The target was a cyclic diguanosine monophosphate-binding protein from Gammaproteobacteria.

Target sequence: MSPTTSSDRRRFQRISFDAEVTIQQSNRSWISQLLDISFRGALVHEPADWDKADANSPFELRVNLGAEHLISFSGHLRHTEKGHLGFSCEHMDLDSASTLRRLVELNLGSSALLERELAALIETV

Starting nanobody, numbered sequentially along the chain: QVQLVESGGGLVQAGGSLRLACIASGRTFSIDIVAWFRQAPGKEREFVAAILWGSGSTYYGESVKGRFTISRDNAKNTVYLQMNRLKPEDTAVYFCAALEIFISTSGGVSPLVFWGQGTQVTVSS

Computed backbone of the complex, before any changes:
């Protein structure tokens, strides 16, 4: 089993993540790409014309996973660094939460590997 | 953001039973996994059991499989560990952990872990 550890798990469990993100604020919108996501929020690339955004007001994000799967949430800009934007997730509807939970569980892998991966993930903390 | 409080530990004779509780508060909708770990003096922390917050799927370490049961009370944000047929080898501090999982578009999985304070379980022969 050694040569089929976490790298093989990621290869077999991996979902295409070219996820387009629409960022909205009032009557403005921007298009970006997802870098990572959790129930805590999302990291995305900084879009064009971002200098017009009001960093102190809330944003709505729509993450398009393809095949009509969508995650929508609202929150605030928390990080701006190296051409990346980090948004908090403060509000998310039930359909979006369900979609995100399924995405997380698919990426955690099979039950046989999950037991070992949980132990390994926590040991590094 | 997430706080965990364990209870239910104590002294029990071999062959006996105990039920541990882990009560979560704060931003609990962000939790993806709740797990139990244990650490005996002079030993490394050991995975005991985990439950997925969404699906309710359960996972167990080999040393406790068949004797311990993890479960969740959805109404109370509480996760239980029922420990049956206890052995002196089960003596340890038991820690509850809540995991928030970050999914990267490159296929990586990263946890953010919140730990409880631990509860002592002592099994006498």
């Amino acid at each position: 089993m050694s040569p089929t550890t976490s790298s093989d798990r990621r290869r077999f469990q991996r979902i295409s993540f070219d996820a387009e993100v629409t960022i909205q604020q009032s009557n403005r919108s921007w298009i970006s790409q997802l870098l990572d996501i959790s129930f805590r929020g999302a990291l995305v690339h900084e879009p064009a014309d971002w200098d017009k955004a009001d960093a102190n007001s809330p944003f709505e994000l729509r993450v398009n996973l393809g095949a009509e799967h969508l995650i929508s949430f609202s929150g605030h800009l928390r990080h701006t660094e190296k051409g990346h934007l980090g948004f908090s997730c403060e509000h998310m509807d039930l359909d979006s939460a369900s979609t995100l939970r399924r995405l997380v569980e698919l990426n955690l892998g099979s039950s046989a590997l999950l037991e070992r991966e949980l132990a390994a993930l926590i040991e590094t903390v | 953001q997430v706080q965990l409080v364990e209870s239910g530990g104590g002294l029990v004779q071999a062959g006996g039973s105990l039920r541990l509780a882990c009560i979560a508060s704060g931003r609990t909708f962000s939790i993806d996994i709740v797990a139990w770990f244990r650490q005996a003096p002079g030993k490394e922390r050991e995975f005991v059991a985990a439950i997925l917050w969404g699906s309710g799927s359960t996972y167990y370490g080999e040393s406790v499989k068949g004797r311990f049961t993890i479960s969740r009370d959805n109404a109370k944000n509480t996760v239980y560990l029922q420990m049956n047929r206890l052995k002196p080898e089960d003596t340890a501090v038991y820690f509850c952990a809540a995991l928030e999982i970050f999914i990267s578009t490159s296929g990586g999985v990263s946890p953010l872990v919140f730990w409880g304070q631990g509860t002592q379980v002592t099994v006498s022969s």

Every structure described here, and every gain, loss or lack of change, was computed rather than measured.

## Candidate 1: position 103

Mutation of the binder's Ile103 to Asn, in CDR3, was predicted to be strongly deleterious. The isoleucine had rested against target Phe17, Val104 and Asn107, while its backbone hydrogen-bonded to that of target Ile37. The mutant could not be placed reliably, probably because a polar amide was a poor match for this largely hydrophobic site. The starting design remained the template, the best design so far and the basis for the next mutation.

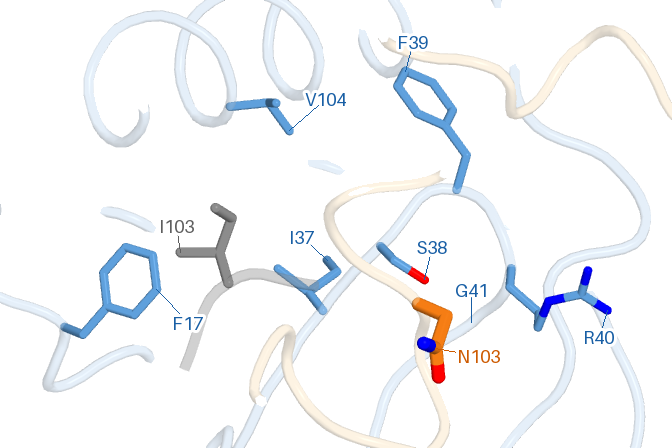
Ile103 to Asn on the template's pose, with the old side chain gray, the new one orange, and target residues including Phe17, Ile37 and Val104 blue. Here and below, any dashes link polar atoms that lie close in one sampled model; the discussion ignores those that don't recur across predictions.

## Candidate 2: position 104

Changing Ser104 to Tyr in CDR3 improved predicted binding. Serine had only grazed target Phe17, Leu35 and Asp36, whereas tyrosine packed against Asp36. The larger side chain apparently covered surface that serine could scarcely reach. This candidate became the template.

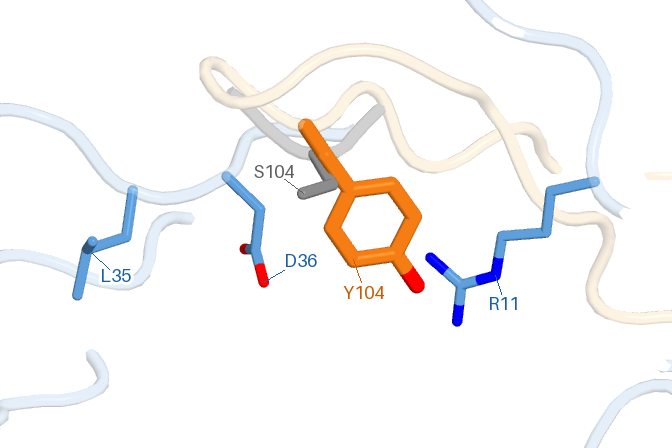
Ser104 to Tyr beside target Arg11, Leu35 and Asp36.

## Candidate 3: position 32

The CDR1 mutation Asp32 to Arg was predicted to destabilize the complex severely. Aspartate had formed a salt bridge with target Arg101 and touched target Phe39 and Val104. No dependable model emerged for the mutant, which presumably suffered from bringing a long, positive side chain close to another arginine.

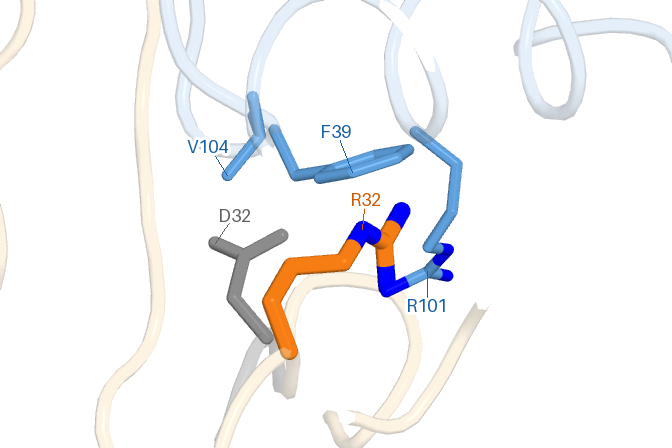
Asp32 to Arg on the template's pose, with target Phe39, Arg101 and Val104.

## Candidate 4: positions 54 and 108

Gly54 to Asp in CDR2, combined with Gly108 to Leu in CDR3, ranked far below the template. The backbone of Gly54 had hydrogen-bonded to target Glu105, and Gly108 had lightly brushed target Phe12 and Arg14. Aspartate may have repelled the glutamate, or either loop may have needed the flexibility of glycine. The binding mode was uncertain, and neither mutation could be singled out.

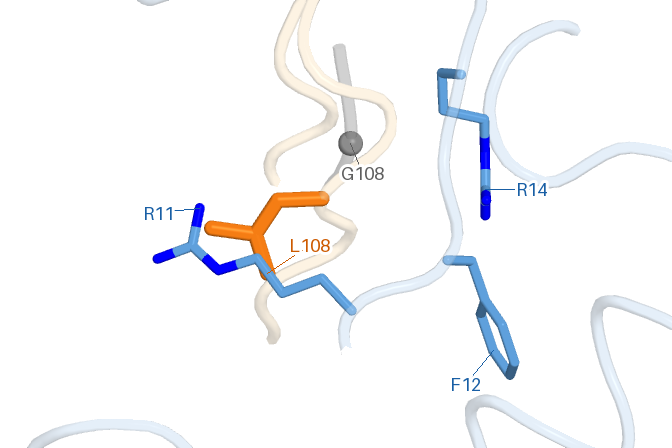
Gly108 to Leu on the template's pose, near target Arg11, Phe12 and Arg14.

## Candidate 5: positions 102 and 103

Two adjacent CDR3 mutations, Phe102 to Tyr and Ile103 to Leu, reduced predicted binding. Tyrosine kept the contacts of phenylalanine with target Ser38 and Arg40. Leucine preserved the backbone bond to target Ile37 and the packing against target Leu103, Val104 and Asn107, but no longer reached Phe17. Moving the side chain's branch point may have loosened the fit, although the added hydroxyl at 102 could also have contributed.

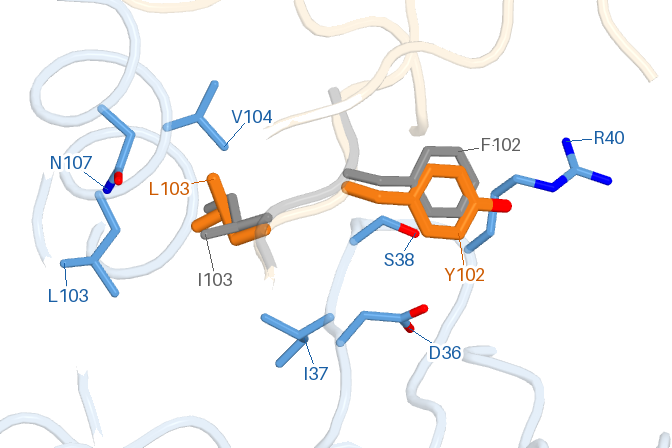
Phe102 to Tyr and Ile103 to Leu, with target residues including Ile37, Ser38, Arg40 and Val104.

## Candidate 6: position 114

At the end of CDR3, Phe114 to Pro was predicted to be highly deleterious. Phenylalanine had made only marginal contact with target Arg40, too little to explain why the mutant yielded no convincing complex. Proline restricts the backbone and lacks an amide hydrogen, so it may have distorted the base of the loop.

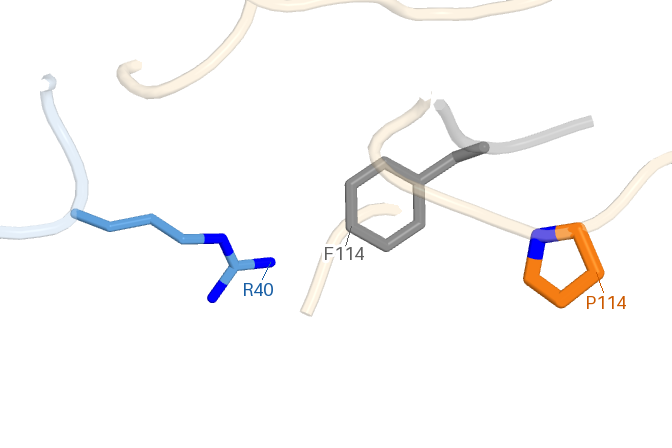
Phe114 to Pro on the template's pose, near target Arg40.

## Candidate 7: position 59

With Tyr59 to Asn in CDR2, the design ranked lower. The ring had lain against target Ser111 and Leu114. Asparagine still touched Leu114 and hydrogen-bonded to the Ser111 backbone, while framework Phe47 gained contact with target Glu115. These additions apparently did not compensate for the loss of a broad aromatic surface.

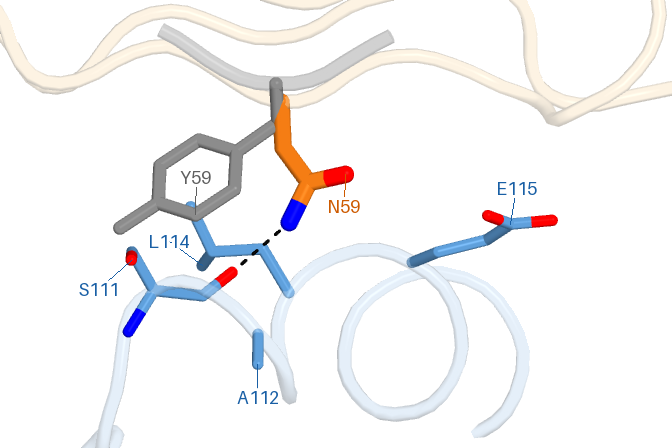
Tyr59 to Asn beside target Ser111, Ala112, Leu114 and Glu115.

## Candidate 8: position 31

Shortening Ile31 to Val in CDR1 was predicted to be neutral. Both residues hydrogen-bonded to target Arg101 through the binder's backbone, an interaction unlikely to depend on one side-chain carbon. The template kept isoleucine.

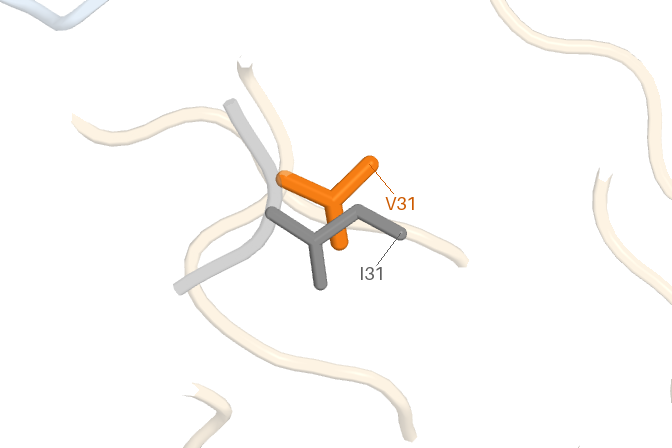
Ile31 to Val, with no target residue close enough to be drawn.

## Candidate 9: position 99

Leu99 to Ile in CDR3 left predicted binding essentially unchanged. Leucine had skimmed target Leu118 and Leu121, and isoleucine instead met target Ile122. The two equally sized hydrophobic residues seemed to serve similarly, and the mutation was not carried forward.

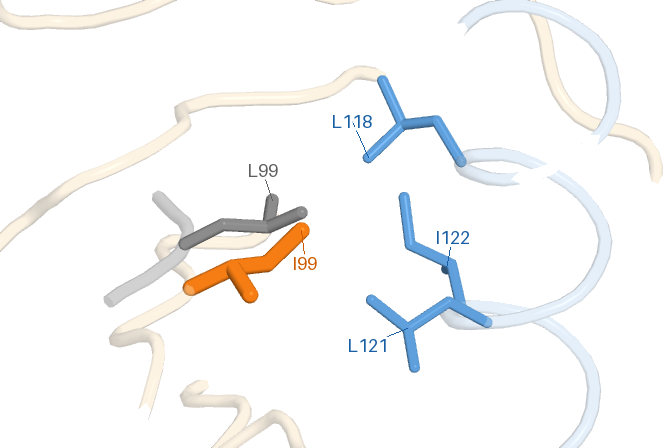
Leu99 to Ile near target Leu118, Leu121 and Ile122.

## Candidate 10: position 54

The CDR2 mutation Gly54 to Ala was predicted to destabilize the complex. Alanine touched target Arg101, but the backbone hydrogen bond to target Glu105 disappeared. Glycine can adopt backbone angles unfavorable to other residues, so even a methyl group may have shifted this turn. That reading was also consistent with candidate 4.

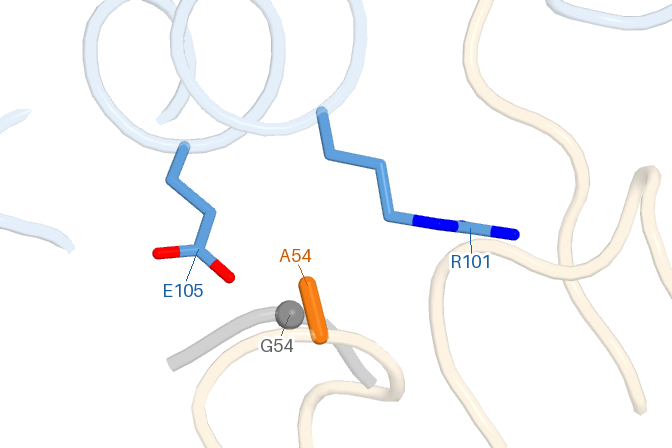
Gly54 to Ala with target Arg101 and Glu105.

## Candidate 11: positions 32 and 102

Together, Asp32 to Asn in CDR1 and Phe102 to Ile in CDR3 were predicted to be beneficial. Asparagine gave up the salt bridge to target Arg101 but stayed against target Phe39 and Val104. Isoleucine retained target Ser38 and exchanged contact with Arg40 for Asp36. Elsewhere, binder Val109 lost contact with target Asn107. The salt bridge thus appeared dispensable in this pairing, although the gain could not be assigned to either mutation alone. Both entered the template.

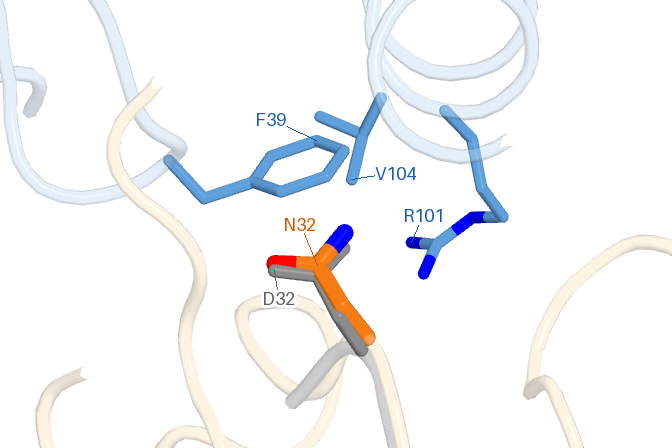
Asp32 to Asn beside target Phe39, Arg101 and Val104.

## Candidate 12: position 100

Glu100 to Tyr in CDR3 greatly reduced predicted binding. Glutamate had lain against target Arg40 and formed a salt bridge with it, whereas the mutant had no well-defined placement. Loss of the negative charge, the bulk of the ring, or both were plausible causes.

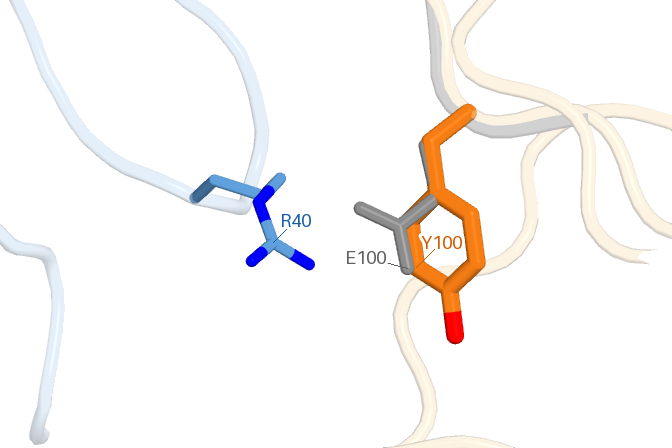
Glu100 to Tyr on the template's pose, beside target Arg40.

## Candidate 13: position 102

The candidate carrying Ile102 to Tyr in CDR3 ranked below the template. Tyrosine kept contact with target Ser38 but lost Asp36. Farther away, binder Leu99 and Val113 gained target Leu121, binder Arg45 replaced Val113 against target Val125, and binder Trp115 left target Ile122. The compact isoleucine seemed to fit better, and the ring may have altered how the nanobody sat.

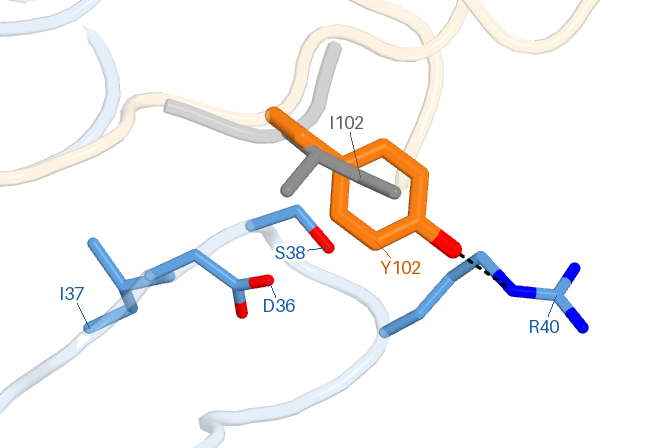
Ile102 to Tyr with target Asp36, Ile37, Ser38 and Arg40.

## Candidate 14: position 59

Mutating Tyr59 to Asp in CDR2 was predicted to be severely deleterious. In this template the ring had contacted target Leu114 and Glu115, and no trustworthy arrangement was found for the mutant. Like asparagine, aspartate removed the aromatic surface. It would also have put a negative charge near Glu115, which could explain the larger penalty.

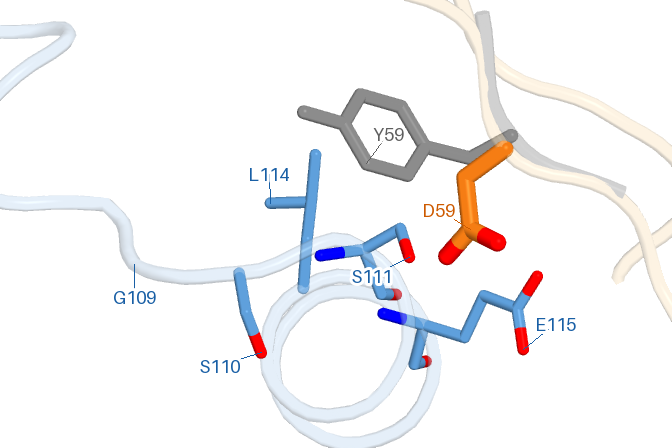
Tyr59 to Asp on the template's pose, near target residues including Ser111, Leu114 and Glu115.

## Candidate 15: position 109

Val109 to Trp in CDR3 was predicted to stabilize the complex. Valine had touched target Leu121, whereas tryptophan spread across target Leu108, Leu114 and Glu117 and hydrogen-bonded to the glutamate. An indole offers both a wide hydrophobic face and a hydrogen-bond donor, which probably suited this mixed patch.

Binder Phe37 and Leu52 also gained contact with target Leu121 and Leu108, respectively, while binder Pro111, Val113 and Trp115 lost their packing against target Leu121, Val125 and Ile122. This candidate became the template.

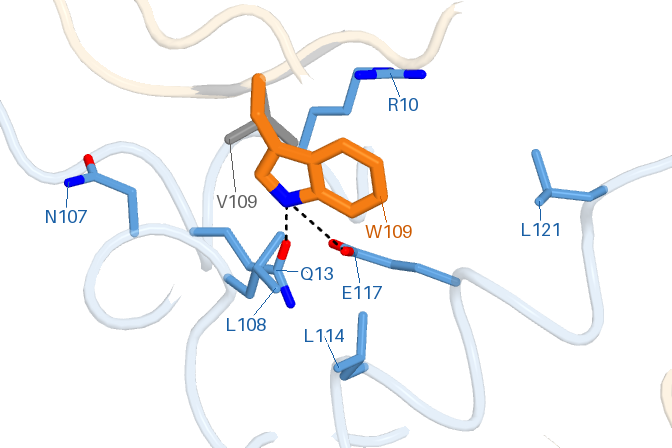
Val109 to Trp among target residues including Leu108, Leu114, Glu117 and Leu121.

## Candidate 16: positions 32 and 112

When Asn32 to Ser in CDR1 was paired with Leu112 to Lys in CDR3, predicted binding was reduced. Serine scarcely reached target Phe39 and Val104, against which asparagine had packed. Lysine put a positive charge near target Arg40, where leucine had made an uncharged contact. Binder Glu100 gained packing with Arg40, but binder Ile102 and Ile103 lost theirs with target Ser38 and Ile37. Looser packing and repulsion could each have contributed, and neither mutation was kept.

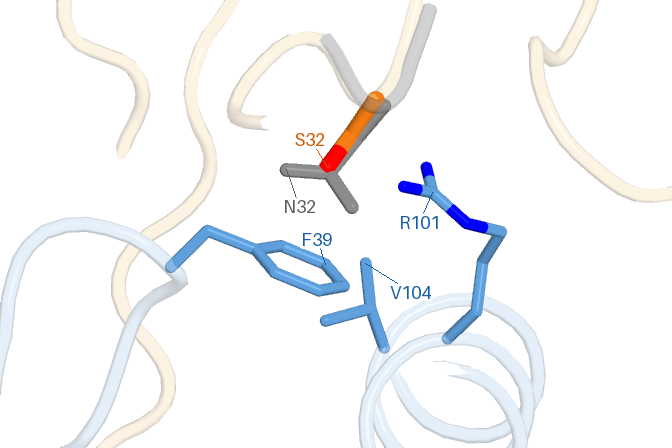
Asn32 to Ser near target Phe39, Arg101 and Val104.

## Candidate 17: positions 32 and 55

The combination of Asn32 to Thr in CDR1 and Ser55 to Gly in CDR2 ranked lower than the template. Threonine retained target Val104 but lost Phe39. Glycine preserved the backbone hydrogen bond to target Glu105 but lacked the one made by the serine hydroxyl, and binder Leu52 parted from target Leu108. Either mutation might have accounted for the decline.

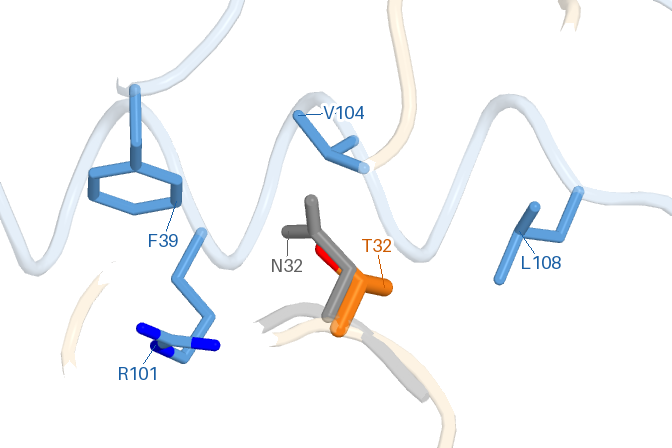
Asn32 to Thr with target Phe39, Arg101, Val104 and Leu108.

## The resulting design

Candidate 15 was the best overall, ranking far above the starting nanobody in predicted binding, with a confidently modelled interface. It carried Asp32 to Asn, Phe102 to Ile, Ser104 to Tyr and Val109 to Trp.

Final sequence: QVQLVESGGGLVQAGGSLRLACIASGRTFSINIVAWFRQAPGKEREFVAAILWGSGSTYYGESVKGRFTISRDNAKNTVYLQMNRLKPEDTAVYFCAALEIIIYTSGGWSPLVFWGQGTQVTVSS

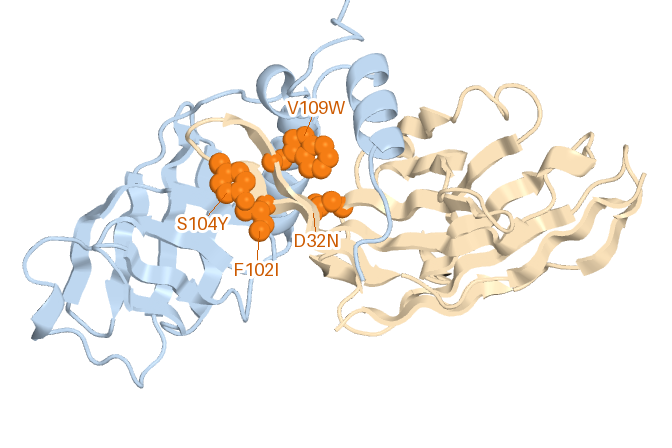
The final complex, with the target pale blue, the binder pale orange and the side chains that differ from the start as orange spheres.

The predictions favored a CDR3 whose backbone paired with the target's, through binder Ile103 to target Ile37 and binder Thr105 to target Phe17 and Leu35. Along this loop they preferred isoleucine at 102 and 103, tyrosine at 104 against target Asp36, and tryptophan at 109 across target Leu108, Leu114 and Glu117. Near target Arg40, the favored designs kept an acidic residue at 100 and an uncharged one at 112.

In the other loops, the predictions favored asparagine at 32 against target Phe39 and Val104, Gly54 and Ser55 bonded to target Glu105, and an aromatic ring at 59. The preferences at 55 and 112, and for asparagine at 32, rested on paired mutations, while conservative changes at 31 and 99 were tolerated. The models argued against like charges near target Arg40, Arg101 or Glu115, a polar residue at binder position 103, replacement of binder Gly54, and proline at the base of CDR3.